# Fitting a nanobody to the helical face of an HPt domain

The surface covered by this nanobody belongs to an HPt domain-containing protein from Puccinia striiformis. It consists mainly of two helical stretches and their adjoining loops, where charged and nonpolar side chains lie close together. Every structure and every effect on binding described here is computed rather than measured.

Target sequence: MSLWKVSKRQTESDHNPLSFVALQVLDTVVLTGLVQKFGESRLEEFIEGYRTRSINTIRAMEELLGDLERLAAEAKYLRGWAARLGATRVHALCTQIMVQSRSNPLNHEQDQIGAKVMLLYRQNARANQLLQQVLASRRGQ

Starting nanobody: QLQLVESGGGLVQAGGSMRLSCAASRNLGYGTLGWHRQAPGKQRELVAKIQLMNADMADSVKGRFTISRDNTKNTVYLQMNSLKVEDTAVYYCAKKRVIYGEYYWGQGTQVTVSS

Co-folded model of the target and the binder:
């Protein structure tokens, strides 16, 4: 499997449903800022809190077909946590879900929301794997 | 947790039609809903599945069976037309979750097609 990488901002990509692919999975500069603000000892707490909350939020979203208000609310909640931990692809997908859920989507557009929830699951799993690698790396230091 | 309850089965003559219903105890969600069947002495086989608006039918029932869903009633349907004796089986409703791949099964409803 090859990883698509984009080194610069896309032009006219605001409506591209796959624009999240150009983003890194995890922005470790954000994590460095967390450590600077709260100390190294709090990092594991934040990462495990994100893991638990993100998994539970996405589980709830899978069961909210057609409940667009609740979908948008769950996506907003996860987006906040994603921003705090630097999970940039999760953040972008949550934004897309929020926007699309609030746009009075037609039936076929609601299928696209379902597809985004599935993508969100996969990208969140990747983000959590990388967050665990960050913890392992710092413990070895 | 999620419960699936099938109804609508029974005895029908060959060439006839029958509609099965599967009532879910919760929102149908973004997972895959489907109908499976098991004839005596045979393995359970997929008959039809639907994810959102995308339906897929087994070759043996294409053109005769249709799967559909009503999200407001949390119900999945299997419309069976031009029934054949070999369609005789216990029909099970199932849901496969996207996130964990877990299956949820109904208790089944008997369909018997007489010649």

One stretch of the target runs from Ile55 to Gly66, the other from Pro105 to Tyr121. The mutations fall in the nanobody's binding loops, CDR1, CDR2 and CDR3. Each design is made from and compared with the reference, the best design so far, which is initially the starting nanobody.

## The three loops and the helical face

Problem: How does a design fare with Lys95Ala and Tyr100Asp, both in CDR3?

Solution: It is a poorer predicted binder. The loop loses a positive charge and trades an aromatic ring for an acid. Neither this design nor the reference can be placed reliably on the target, so contacts cannot explain the result.

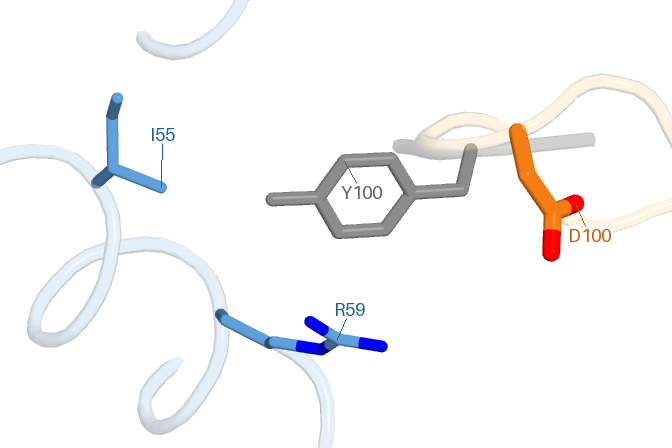
Tyr100Asp beside target Ile55 and Arg59, with the old side chain gray, the new one orange and target residues blue. In every panel, a dashed line is a polar contact in that particular model; the text counts only contacts that most of the models share.

Problem: What follows from Tyr30Ile in CDR1 together with Ile99Asn in CDR3?

Solution: The design is expected to be a weaker binder, and the start remains the reference. One position becomes purely nonpolar and the other polar. The binding geometry is still uncertain, and the two effects cannot be separated.

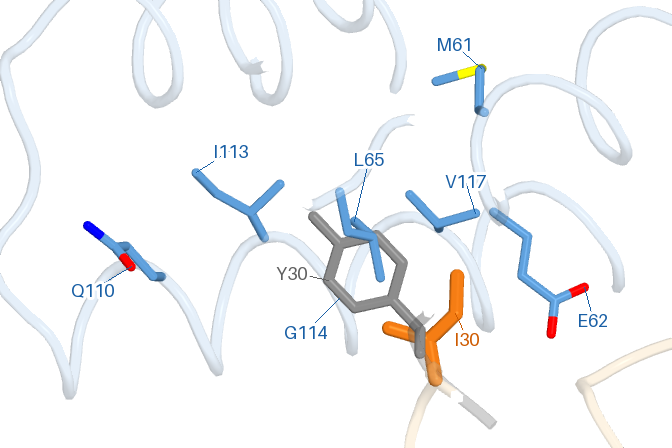
Tyr30Ile among target residues including Glu62, Leu65, Gly114 and Val117.

Problem: What happens with Met53Ser in CDR2 and Val98Phe in CDR3?

Solution: This is a far better predicted binder, and both mutations enter the reference. The nanobody now takes a well-defined position. Its Ser53 hydrogen-bonds to target Asp111, while its Phe98 rests against target Glu62, Val117, Met118 and Tyr121 and makes a backbone hydrogen bond to that glutamate. The ring plausibly covers a nonpolar patch that valine is too small to span, though either mutation could account for the gain.

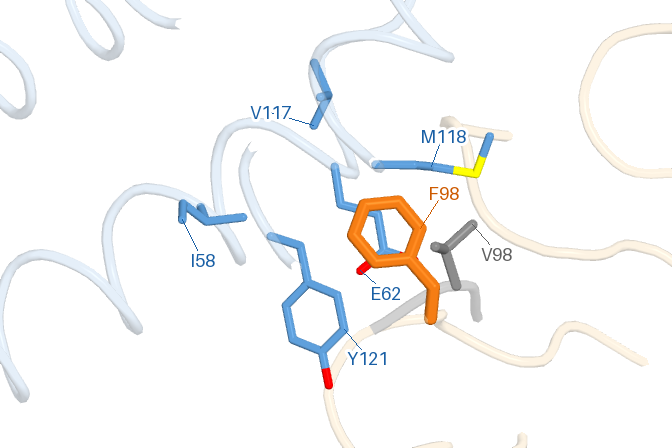
Val98Phe with target Ile58, Glu62, Val117, Met118 and Tyr121.

## Around the target's Glu62 and Glu63

Problem: How do Phe98Ile and Ile99Ser, neighbours in CDR3, affect the design?

Solution: By the model, it is much less likely to bind. In the reference, binder Ile99 lies against target Ile58, Arg59 and Tyr121, extending the patch under the binder's Phe98. Shrinking both side chains probably removes too much nonpolar contact, and the nanobody no longer settles in a clear position.

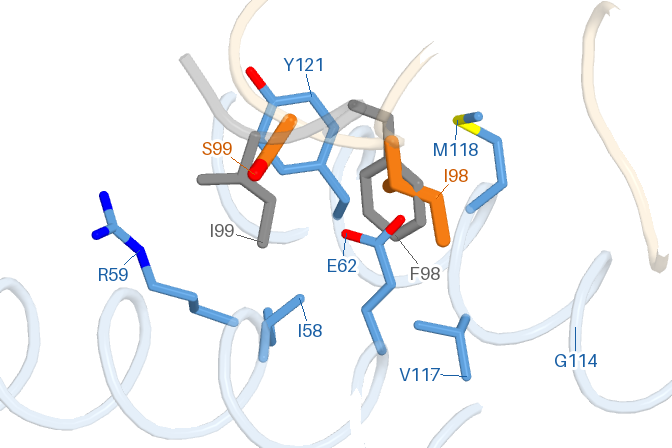
Phe98Ile and Ile99Ser near target Ile58, Arg59, Glu62, Met118 and Tyr121.

Problem: What comes of pairing Gly31Leu in CDR1 with Lys95Asp in CDR3?

Solution: A much weaker binder is expected, with no dependable placement. The binder's Lys95 forms a salt bridge with target Glu63, which an aspartate would tend to repel. Its Gly31 only grazes target Glu62, where leucine may not fit. Either mutation could be responsible.

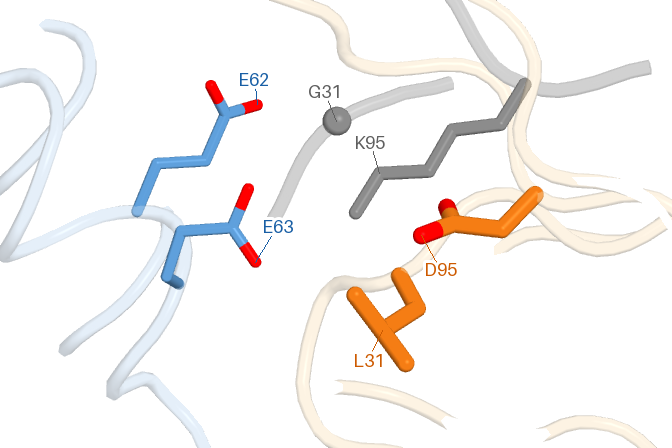
Lys95Asp and Gly31Leu beside target Glu62 and Glu63.

Problem: What does Gly31Ala do on its own?

Solution: It gives a poorer predicted binder. The added methyl group presses on target Glu62, which glycine hardly reaches, so more contact is not always a benefit. The methyl may crowd the glutamate, or the loop may need glycine's backbone freedom.

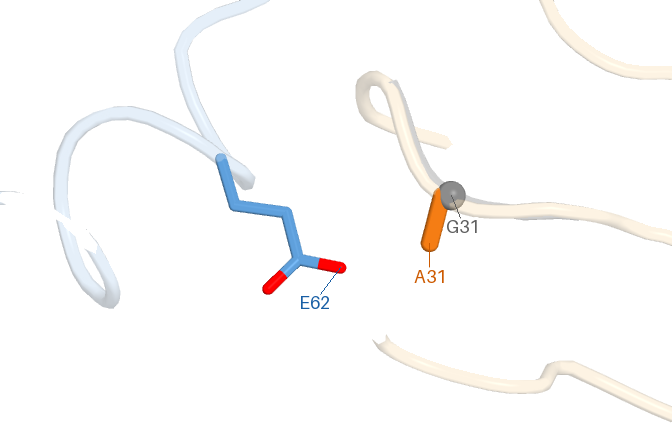
Gly31Ala next to target Glu62.

Problem: How does the design respond to Lys95Tyr in CDR3?

Solution: It is expected to be a far weaker binder. Neutral tyrosine cannot replace the lysine's salt bridge to target Glu63, and the arrangement of the complex becomes uncertain. Since the designs with alanine or aspartate here also fall behind, positive charge seems to matter.

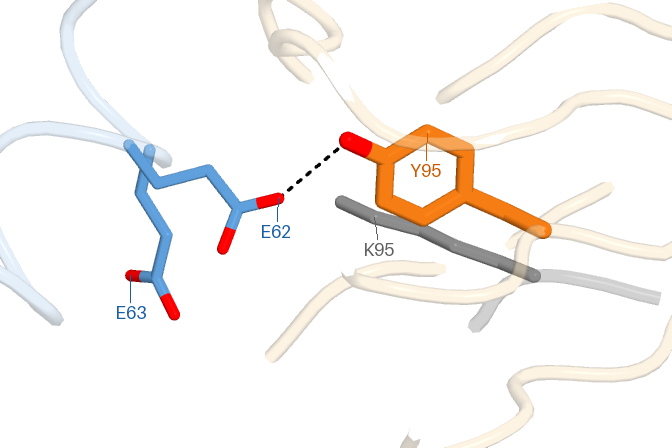
Lys95Tyr with target Glu62 and Glu63.

Problem: What is the effect of Phe98Asn with Ile99Asp in CDR3?

Solution: The model makes binding much less likely and finds no reliable orientation. Two nonpolar side chains that cover target Ile58, Val117, Met118 and Tyr121 give way to short polar ones, which are costly to bury. The aspartate may also be repelled by target Glu62.

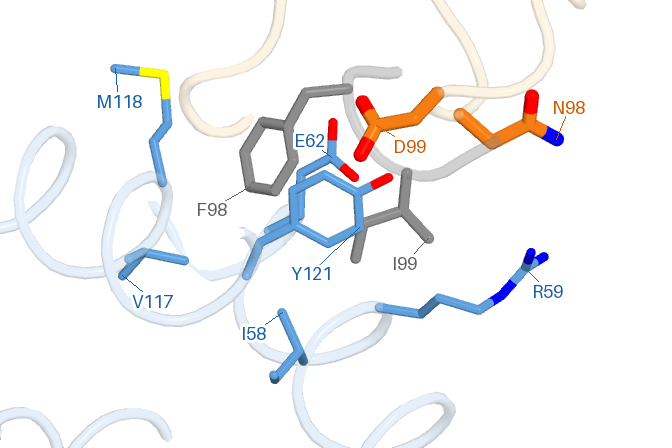
Phe98Asn and Ile99Asp, laid onto the reference pose, near target Ile58, Glu62, Met118 and Tyr121.

Problem: How does Gly29Tyr in CDR1 compare with the reference?

Solution: It is a far poorer predicted binder, so the reference stays. The glycine skims target Glu62, Glu63 and Leu65, whereas the tyrosine design cannot be positioned with confidence. A large ring may lack room here or reshape the loop.

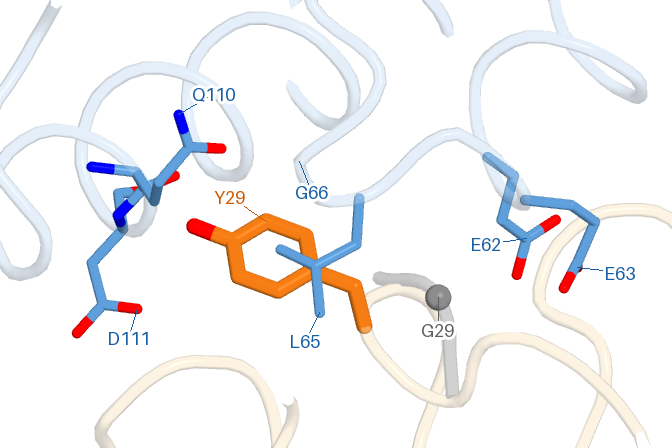
Gly29Tyr, laid onto the reference pose, near target Glu62, Glu63, Leu65 and Gln110.

## The end of CDR3

Problem: What results from Tyr103Glu, at the end of CDR3?

Solution: The design is expected to be a much stronger binder and becomes the reference. The tyrosine has no consistent partner, but the glutamate hydrogen-bonds to and lies against Trp4, near the target's N terminus. Elsewhere, binder Asn27, Thr32 and His36 gain contacts with target Glu63, Trp4 and Leu3, respectively. A carboxylate can accept a hydrogen bond from tryptophan's ring NH, although the benefit may also come from the wider adjustment.

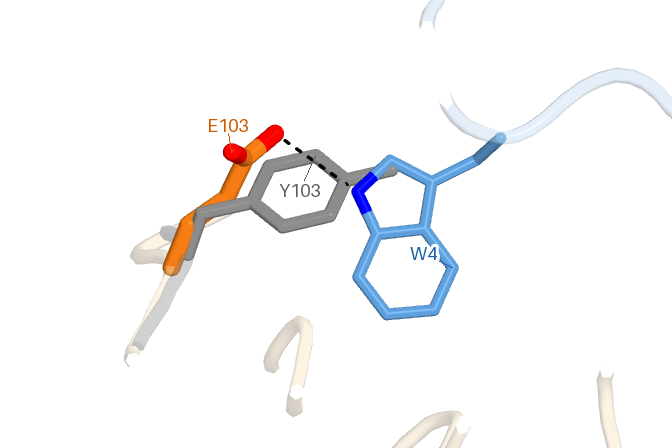
Tyr103Glu beside target Trp4, with the previous binder laid onto the new pose.

## Across both helices

Problem: What does Tyr30Ile in CDR1 do as a single mutation?

Solution: It yields a better predicted binder and is carried into the reference. Both residues make a backbone-to-backbone hydrogen bond with target Glu62 and touch target Leu65 and Gly114. Isoleucine gives up target Leu64, Leu71 and Val117 and reaches Met118, so a compact nonpolar side chain may sit more comfortably between the helices.

Other contacts shift too. Binder Asn27 moves its hydrogen bond from the backbone of target Leu65 to target Gln110, and the nanobody's framework Asn71 gains hydrogen bonds to target Asn107. Binder Ser53 and Lys49 let go of target Asp111 and Val6. The earlier setback with Tyr30Ile may therefore reflect its partner, Ile99Asn, or the different background.

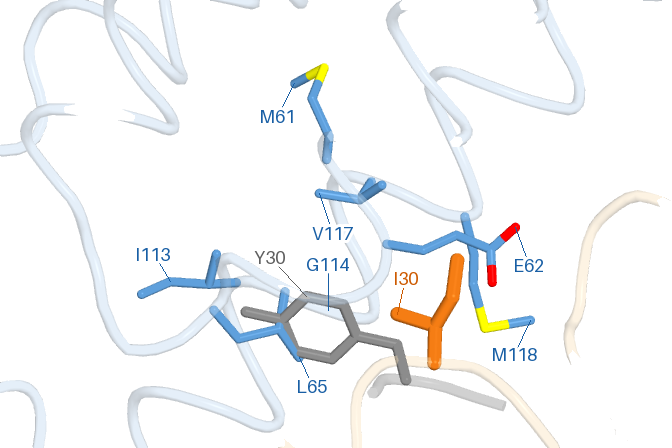
Tyr30Ile amid target Glu62, Leu65, Gly114, Val117 and Met118.

Problem: How does a design with Gly29Arg in CDR1 and Tyr100Ala in CDR3 fare?

Solution: It is far less likely to bind, by the model. The arginine touches target Leu65, hydrogen-bonds to target Asn107 and Gln110, and forms a salt bridge with target Asp111. However, binder Ile30 loses its backbone bond to target Glu62, and binder Asn27 loses target Glu63 and Gln110. Alanine scarcely reaches target Arg59, on which the tyrosine rests, and binder Lys62 approaches the like-charged target Lys8. The new bonds apparently cannot repay these costs, though neither mutation is isolated.

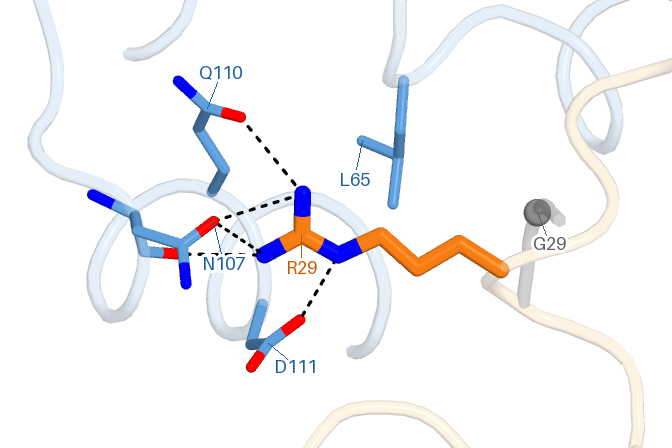
Gly29Arg with target Leu65, Asn107, Gln110 and Asp111, the reference laid onto the new pose.

Problem: What happens when Leu52Tyr in CDR2 accompanies Phe98Val in CDR3?

Solution: The result is a much poorer predicted binder with no settled position. Binder Leu52 fits against target Asp111, Gly114, Ala115 and Met118, where tyrosine may be too bulky. Valine probably covers less of target Met118 and Tyr121 than phenylalanine does. How the loss divides between them is unknown.

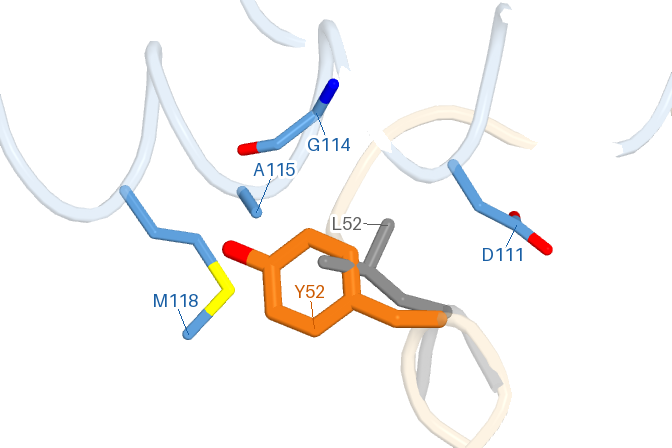
Leu52Tyr, laid onto the reference pose, with target Asp111, Gly114, Ala115 and Met118.

Problem: What does Ile99Ser in CDR3 do alone?

Solution: A weaker binder is expected. Serine keeps the backbone hydrogen bond to target Glu62 and adds one from its hydroxyl. It gives up isoleucine's packing against target Ile58, Arg59 and Tyr121, along with a backbone bond to that arginine. Nonpolar coverage appears to be worth more here than the new polar bond.

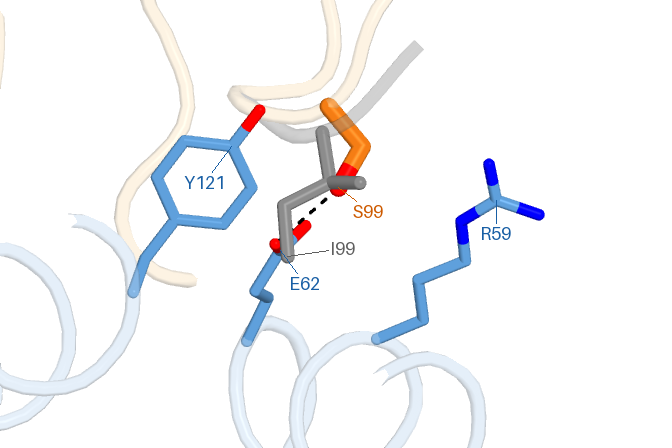
Ile99Ser with target Arg59, Glu62 and Tyr121, the reference laid onto the new pose.

Problem: How does Glu102Tyr in CDR3 change the prediction?

Solution: The model rates the design less likely to bind. The glutamate forms a salt bridge with target Arg59, while tyrosine finds no lasting contact. Binder Ile99 also loses its backbone bond to that arginine, suggesting that the salt bridge helps hold it in place.

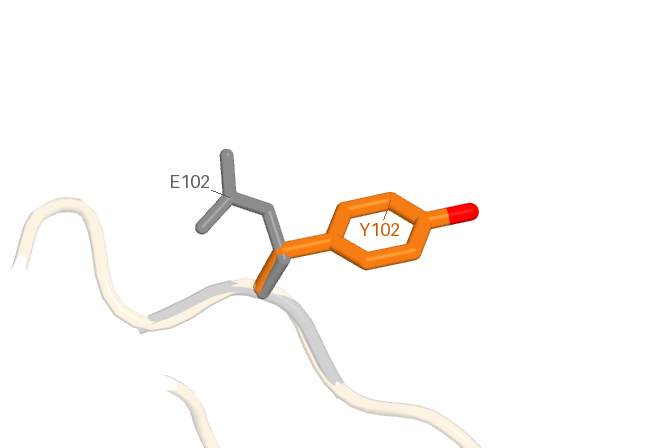
Glu102Tyr, with the reference laid onto the new pose and no target residue near enough to draw.

Problem: What is the outcome of Ile30His in CDR1?

Solution: The design is a far poorer predicted binder. Histidine adds hydrogen bonds to the backbone of target Met61 and Glu62, but both this position and binder Leu52 lose contact with target Met118. Binder Asn27 also shifts from target Glu63 and Gln110 to Leu65. As with tyrosine, a ring bearing polar atoms seems to suit this site less than isoleucine does.

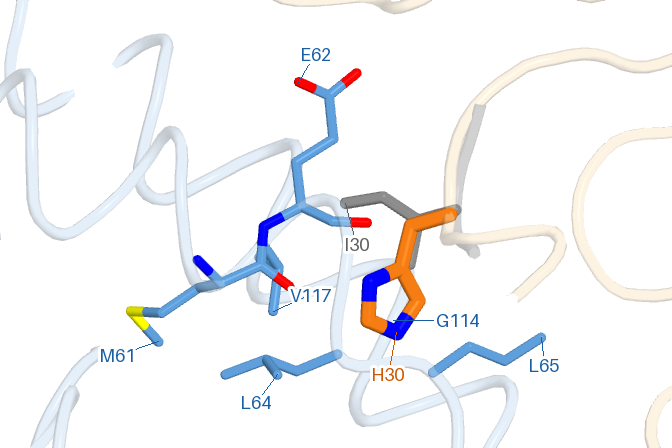
Ile30His near target Met61, Glu62, Leu65 and Gly114, the reference laid onto the new pose.

## The whole interface

The best design overall carries Tyr30Ile, Met53Ser, Val98Phe and Tyr103Glu. It is a far better predicted binder than the start, and its interface is modelled with confidence.

Final nanobody: QLQLVESGGGLVQAGGSMRLSCAASRNLGIGTLGWHRQAPGKQRELVAKIQLSNADMADSVKGRFTISRDNTKNTVYLQMNSLKVEDTAVYYCAKKRFIYGEEYWGQGTQVTVSS

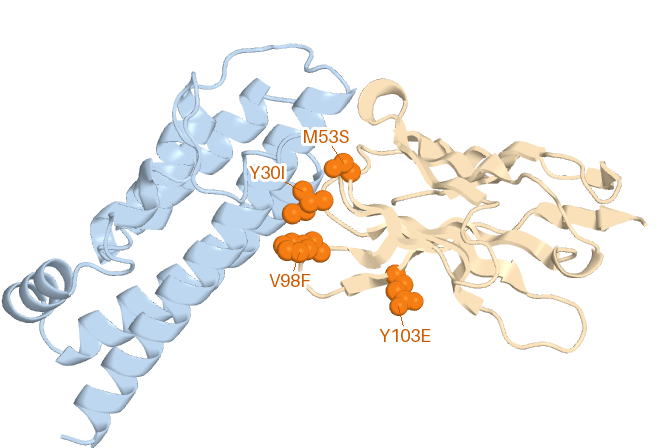
The final complex, with the target pale blue, the binder pale orange and side chains that differ from the start as orange spheres.

The predictions favor a nonpolar centre, with binder Ile30, Leu52 and Phe98 around target Met118, and binder Ile99 against target Ile58 and Tyr121. Backbone hydrogen bonds from binder positions 30, 98 and 99 converge on target Glu62.

Around this centre they favor complementary charges: binder Lys95 and Arg97 at the target's Glu62 and Glu63 pair, and binder Glu102 at target Arg59, where binder Tyr100 also rests. Binder Asn27 and Asn71 supply hydrogen bonds to target Gln110, Asn107 and Asp111. Glutamate is preferred to tyrosine at binder position 103, although neither it nor Ser53 holds a steady contact in the final model, leaving their roles uncertain.

The predictions argue against enlarging the binder's Gly29 or Gly31, removing its charges at 95 or 102, and placing polar side chains at 30, 98 or 99, even when doing so offers an extra hydrogen bond.